The target is a ubiquitin-like domain-containing protein from the fungus Kwoniella, and the sequence used here may be just one domain of it. Its site is made mostly of loops, with a nonpolar patch near the N-terminus, a nearby tyrosine, and a largely acidic stretch that runs into a helix.

Target sequence: MSGCVDGPTFVEQVRLIFVDKTQNPTHKVWEGCISAYGQLSGIFQRWVDENHPGSPVGQYSFTLDSLQGQPLSGDETCKELDVHSGRKIFAIVWLG

Starting binder, an 80-residue minibinder: QQQQNAFQWEALSPRSRRRIRRNMRDMRREGRQYVRRVRRRSGGSPEAIRRARREVRRQLDNALLAFILAFLEQEQQQQQ

Computed backbone of the complex, before any changes:
Amino acid sequence: MSGCVDGPTFVEQVRLIFVDKTQNPTHKVWEGCISAYGQLSGIFQRWVDENHPGSPVGQYSFTLDSLQGQPLSGDETCKELDVHSGRKIFAIVWLG
Amino acid sequence: QQQQNAFQWEALSPRSRRRIRRNMRDMRREGRQYVRRVRRRSGGSPEAIRRARREVRRQLDNALLAFILAFLEQEQQQQQ
């Protein structure tokens, strides 16, 4: 993971671990970084671009820490959620 | 550009303006902490301190604009 440049360099950069639960039995893990003040939609988009290129980010649902964790719309920031490096984001296919 | 930024600020919802203000307040505090670290590491070098302050200011200005644009885009998408 080469540096997070999303926002000022003197603020906390949060490393998030994405656990891909969109296809059984695949459990790909991806790490990304985002400024503590960046909206999560930005890192969701990067995850899609790298792991499911061509797919719209809206096909996925994201939760914090576990499949049954807090749903994340993407409007949130790590600062607002008090989320620090090492936390996990679980990604599944949106099942309306 | 400064006038367009003022117009974009006024177009934001009060909630988005409050979020941006809080973010900027907190980041200014973190910027001050960074400059204090530079002062310690440089032995109080006036040149190092001035450079650090300029860089913090530049990054804060860029962050404010980025917040305004990002929140405006999100508000437009939520209205559709």

The binder's second and third helices lie across target residues P8 to V11, Y37 and Q39, and reach the stretch from D75 to E80. All structures and binding effects described here are computed, and none has been measured. Each variant is made from the best design so far, the incumbent, and compared with it.

The first edit is M27L, in the binder's second helix, where methionine rests against target P8, V11 and Y37. It is predicted to improve binding, and the variant becomes the incumbent. Leucine keeps P8 and Y37 and trades V11 for F10. A less flexible hydrophobic side chain may suit this ring-lined patch, though neighbors shift too: binder N23 gains a hydrogen bond to target E80, while binder R15 loses its salt bridge to target D75.

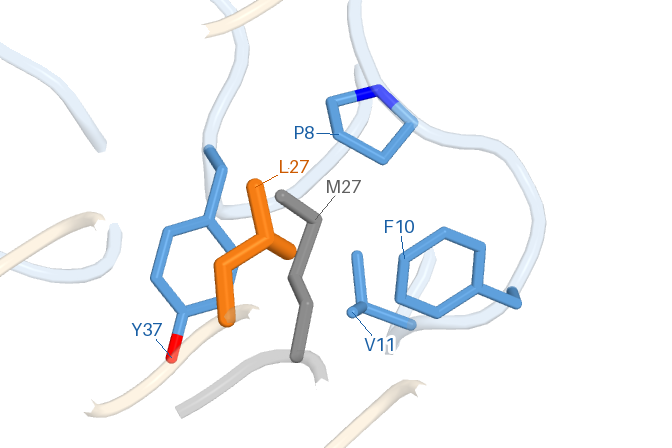
M27L beside target P8, F10, V11 and Y37, with the old side chain in gray, the new one in orange and target residues in blue. The close-ups each come from a single predicted structure, whose polar contacts are dashed; the text follows the consensus of the predictions, so the two can differ.

E30D shortens a binder glutamate that lies along target F10, V11 and Y37. The prediction is that binding is greatly impaired, and the model cannot place the binder with confidence. Since the charge is unchanged, the missing methylene probably matters for reaching that nonpolar surface.

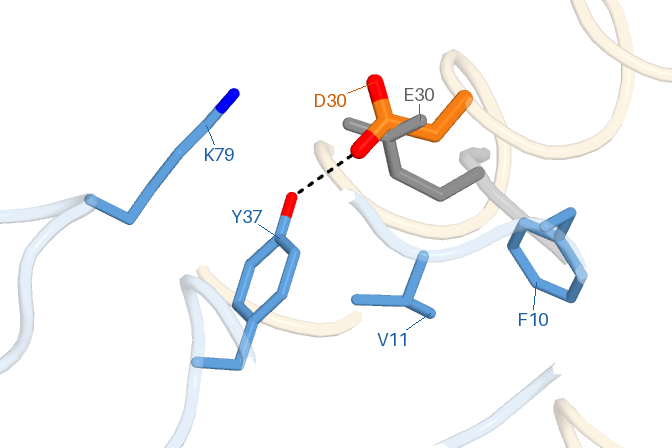
E30D with target F10, V11, Y37 and K79.

L27I swaps the new leucine, which touches target P8, F10 and Y37, for its isomer. This is predicted to impair binding, so leucine stays. Isoleucine meets the same residues, but binder L60 loses touch with target F10. Branching closer to the backbone may disturb how the two helices share that ring.

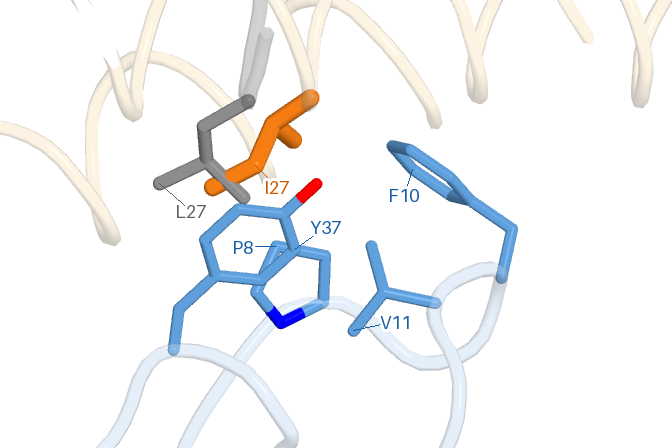
L27I among target P8, F10, V11 and Y37.

N23P replaces the binder asparagine that sits against target E80 and hydrogen bonds to it. Predicted binding is badly impaired. Proline touches target Y37 instead, and binder F71 comes away from target D75. With no backbone amide hydrogen to donate, proline likely distorts the helix that carries much of the interface.

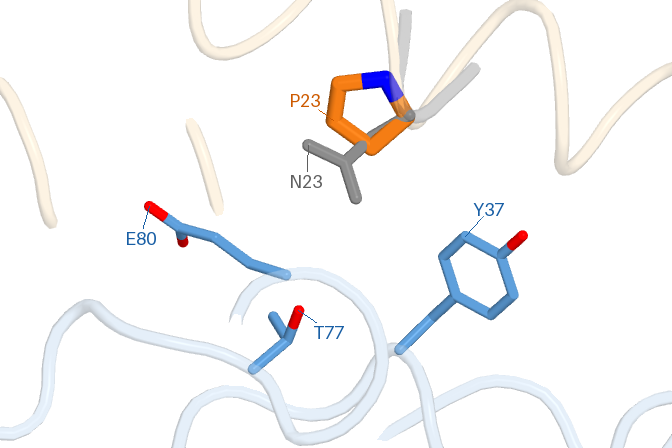
N23P near target Y37, T77 and E80.

E30Y puts an aromatic ring in place of the glutamate against target F10, V11 and Y37. Binding is predicted to stay about the same, and the incumbent is kept. Tyrosine covers the same residues, with small gains and losses elsewhere. The position apparently can do without a negative charge, provided the side chain reaches the patch.

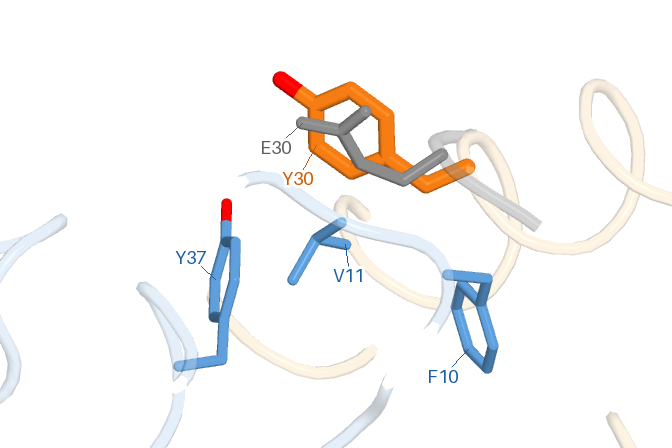
E30Y alongside target F10, V11 and Y37.

R19E reverses the charge of a binder arginine that forms salt bridges with target D75 and E80. It is predicted to impair binding severely, and no dependable bound arrangement emerges. A carboxylate facing these acids would presumably turn attraction into repulsion.

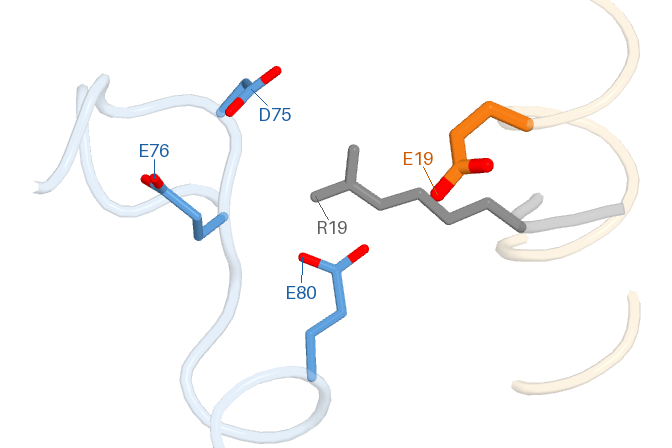
R19E and target D75, E76 and E80.

With E30N, the glutamate spanning target F10, V11 and Y37 becomes a short, neutral amide. Predicted binding is greatly impaired, and the binder's placement is uncertain. Both aspartate and asparagine fare poorly where tyrosine is tolerated, which points to reach rather than charge.

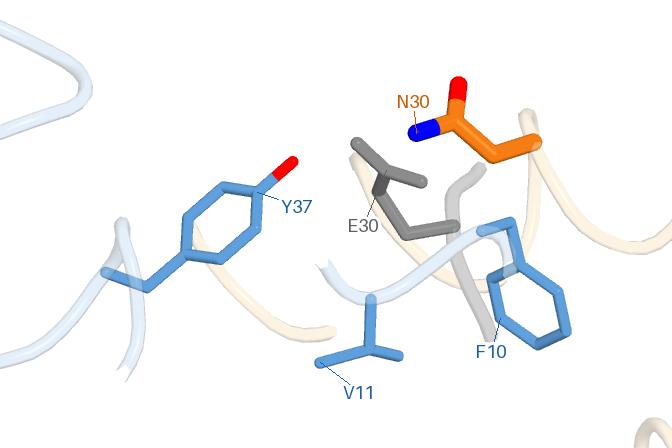
E30N with target F10, V11 and Y37.

In the binder's third helix, F67Q removes a ring that leans on target Q39 and T77. The edit is predicted to impair binding heavily. Glutamine only grazes Q39, and binder N23 sits less closely against target E80. The broad face of phenylalanine seems to fill space that a slender polar side chain cannot.

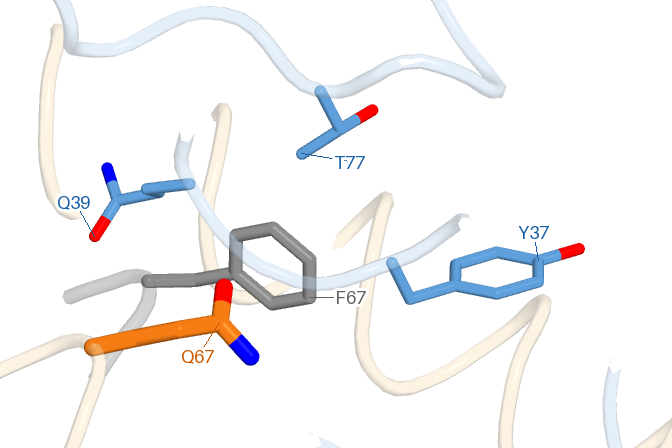
F67Q near target Y37, Q39 and T77.

Y34V shrinks a binder tyrosine that lies against target F10. In the prediction this impairs binding sharply, leaving no reliable model of the complex. Valine is probably too short to replace the contact between the rings, and it is also a modest helix former.

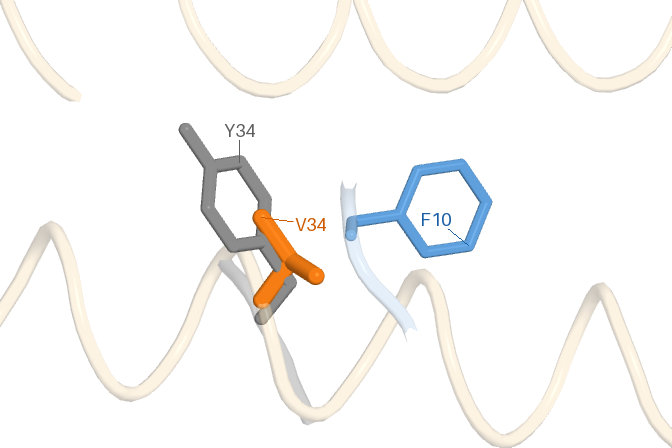
Y34V, laid onto the earlier design's pose, with target F10.

Binder Q59 hydrogen bonds to both the backbone and side chain of target T9, and also touches F10; Q59N keeps its amide on a shorter stem. Binding is predicted to be strongly impaired, with no trustworthy docking geometry. Hydrogen bonds are sensitive to distance and angle, so the amide likely falls short of T9.

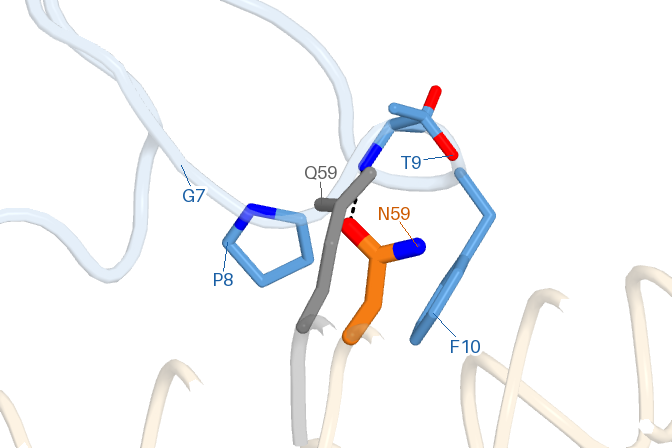
Q59N beside target G7, P8, T9 and F10.

L27W brings the largest side chain to the spot where leucine meets target P8, F10 and Y37. A large impairment of binding is predicted, and the model settles on no convincing complex. The rigid indole is probably too bulky for the space between these rings.

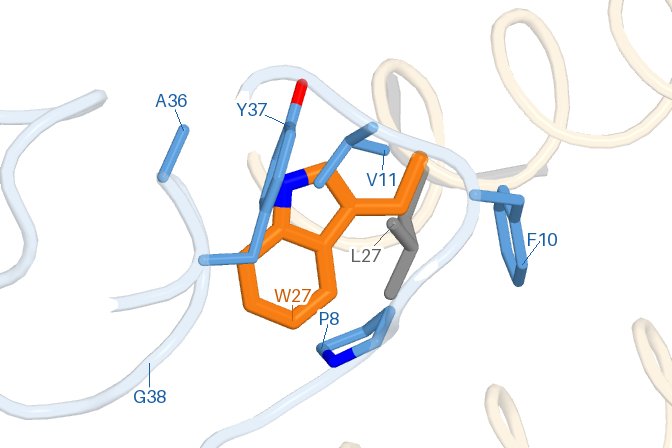
L27W, laid onto the earlier design's pose, with target P8, F10, V11, A36, Y37 and G38.

G31I adds a branched side chain where a binder glycine just brushes target F10. This variant is predicted to impair binding greatly, and its position on the target is unresolved. Glycine usually weakens a helix, but here its small size may leave the room that F10 needs.

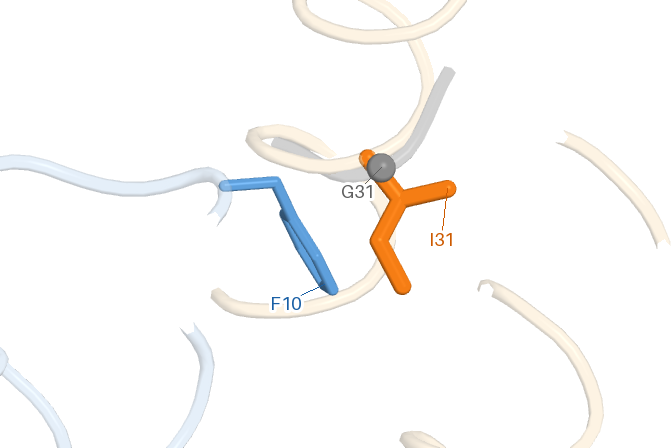
G31I, laid onto the earlier design's pose, next to target F10.

L27Y offers a smaller aromatic than tryptophan in place of the leucine touching target P8, F10 and Y37. Predicted binding is again severely impaired, without a credible bound structure. Together, the variants at this position suggest a snug space that suits a medium-sized aliphatic side chain.

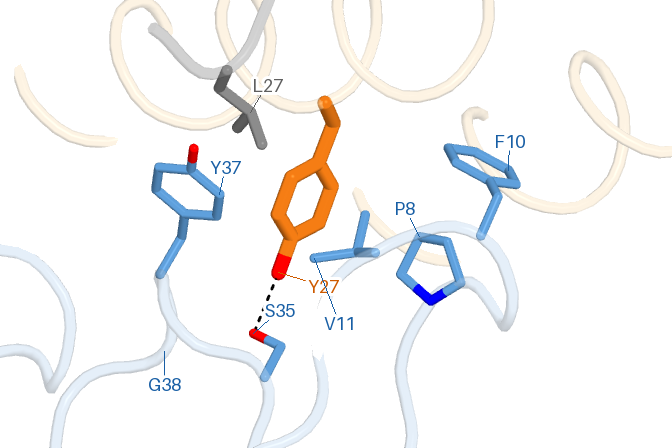
L27Y among target P8, F10, V11, S35, Y37 and G38.

N23L gives up the asparagine's hydrogen bond to target E80 for a nonpolar side chain. It is predicted to improve binding and is carried forward with M27L. Leucine stays against E80 and also reaches target Y37. Covering that ring and favoring the helix, in contrast to proline, may outweigh the lost bond. The gain comes even though binder R29 now sits near the like-charged target K79 and binder F67 leaves target T77.

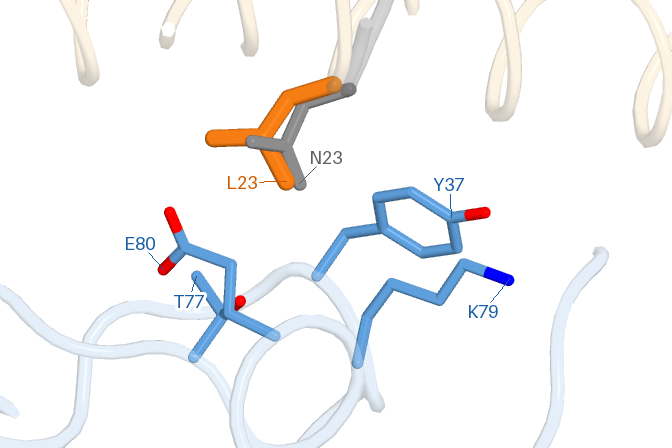
N23L with target Y37, T77, K79 and E80.

A63T enlarges a third-helix alanine that makes only glancing contact with target P8. The model predicts improved binding, so this variant takes over as the incumbent. Threonine rests properly against P8, binder Q59 now touches P8 too, and binder F67 regains target T77. The added bulk plausibly fills a small gap beside the proline ring; no hydrogen bond to the target appears for the hydroxyl.

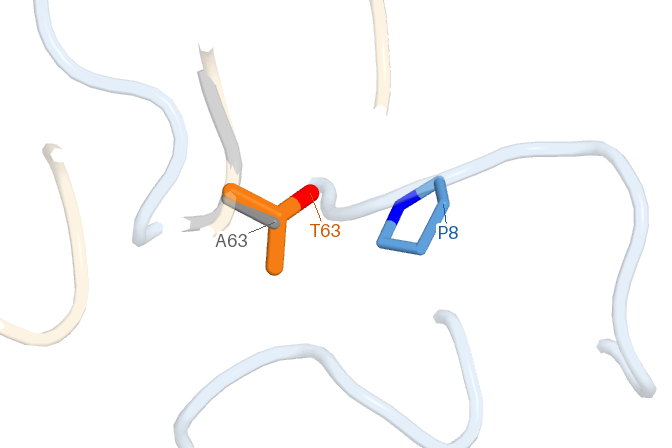
A63T next to target P8.

L27I returns, now alongside L23 and T63, with leucine still touching target P8, F10 and Y37. Once more it is predicted to impair binding, and is dropped. Isoleucine keeps those partners, and this time it is binder D26 that loses contact, with target K79. The contacts offer no common explanation, but the repeat suggests a real preference in the model for leucine's shape.

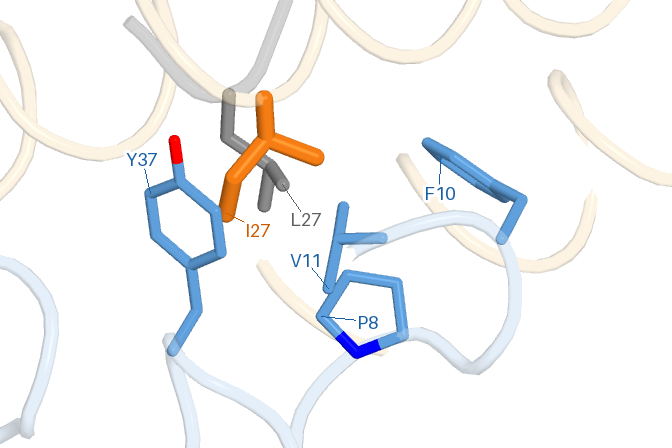
L27I in the updated binder, with target P8, F10, V11 and Y37.

F67L keeps a hydrophobic residue where phenylalanine now spans target Y37, Q39 and T77. It is predicted to impair binding, leaving the incumbent in place. Leucine just skims Y37, and new contacts elsewhere, including a salt bridge from binder E30 to target K79, do not make up for it. As with glutamine, the ring's breadth seems to be what is missing.

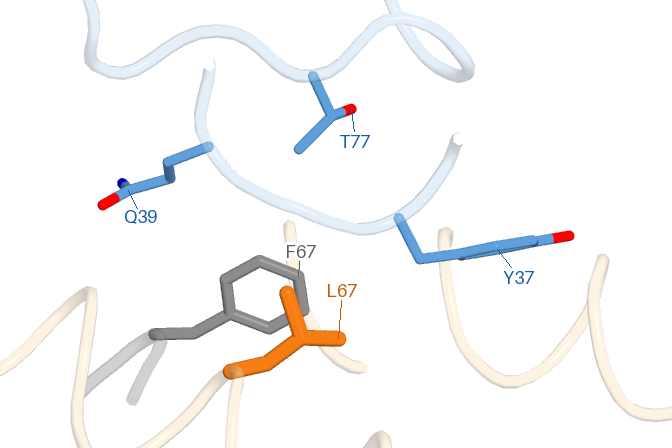
F67L near target Y37, Q39 and T77.

R19F substitutes an uncharged ring for the arginine that pairs with target D75 and E80 and hydrogen bonds to the D75 backbone. Predicted binding is greatly impaired. Phenylalanine makes only slight contact with E80, while binder L23 parts from target Y37 and E80, and binder D26 from target K79. Taken with R19E, this suggests that the arginine's polar interactions anchor this end of the helix.

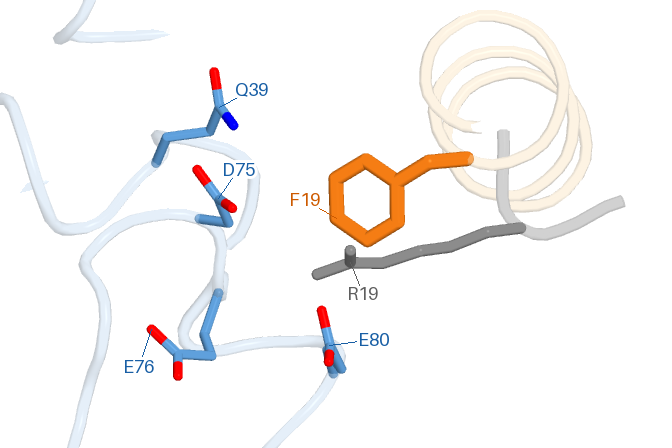
R19F with target Q39, D75, E76 and E80.

The best design overall carries M27L, N23L and A63T. It is predicted to bind far better than the starting design, and its interface is modelled with confidence.

Final binder sequence: QQQQNAFQWEALSPRSRRRIRRLMRDLRREGRQYVRRVRRRSGGSPEAIRRARREVRRQLDNTLLAFILAFLEQEQQQQQ

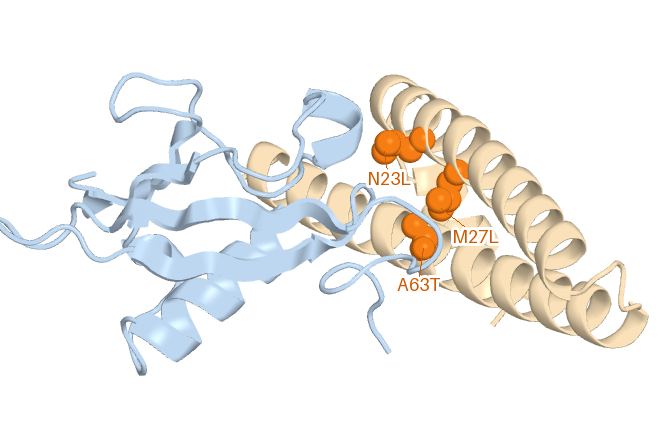
The whole final complex, with the target in pale blue, the binder in pale orange and the side chains that differ from the start as orange spheres.

For this target, the predictions favor a close-fitting, largely nonpolar cover over P8, F10, V11 and Y37. On the binder, that means leucine at 27 in preference to methionine or isoleucine, leucine at 23 to reach the target's tyrosine, and threonine at 63 against its proline. Position 30 needs length, with glutamate and tyrosine about equal. The rings of binder Y34 and F67 are worth keeping, as is the room left by G31. Binder V56 and L60 also line target F10, but are not varied here.

Around that cover, the predictions favor well-placed polar anchors: binder R19 against target D75 and E80, and binder Q59 at full length for target T9. Binder D26 also forms a salt bridge with target K79, though its value is untested. The changes to avoid are shorter side chains at 30, 34 and 59, aromatics at 27, bulk at 31, proline at 23, loss of the ring at 67, and an acidic or nonpolar residue at 19.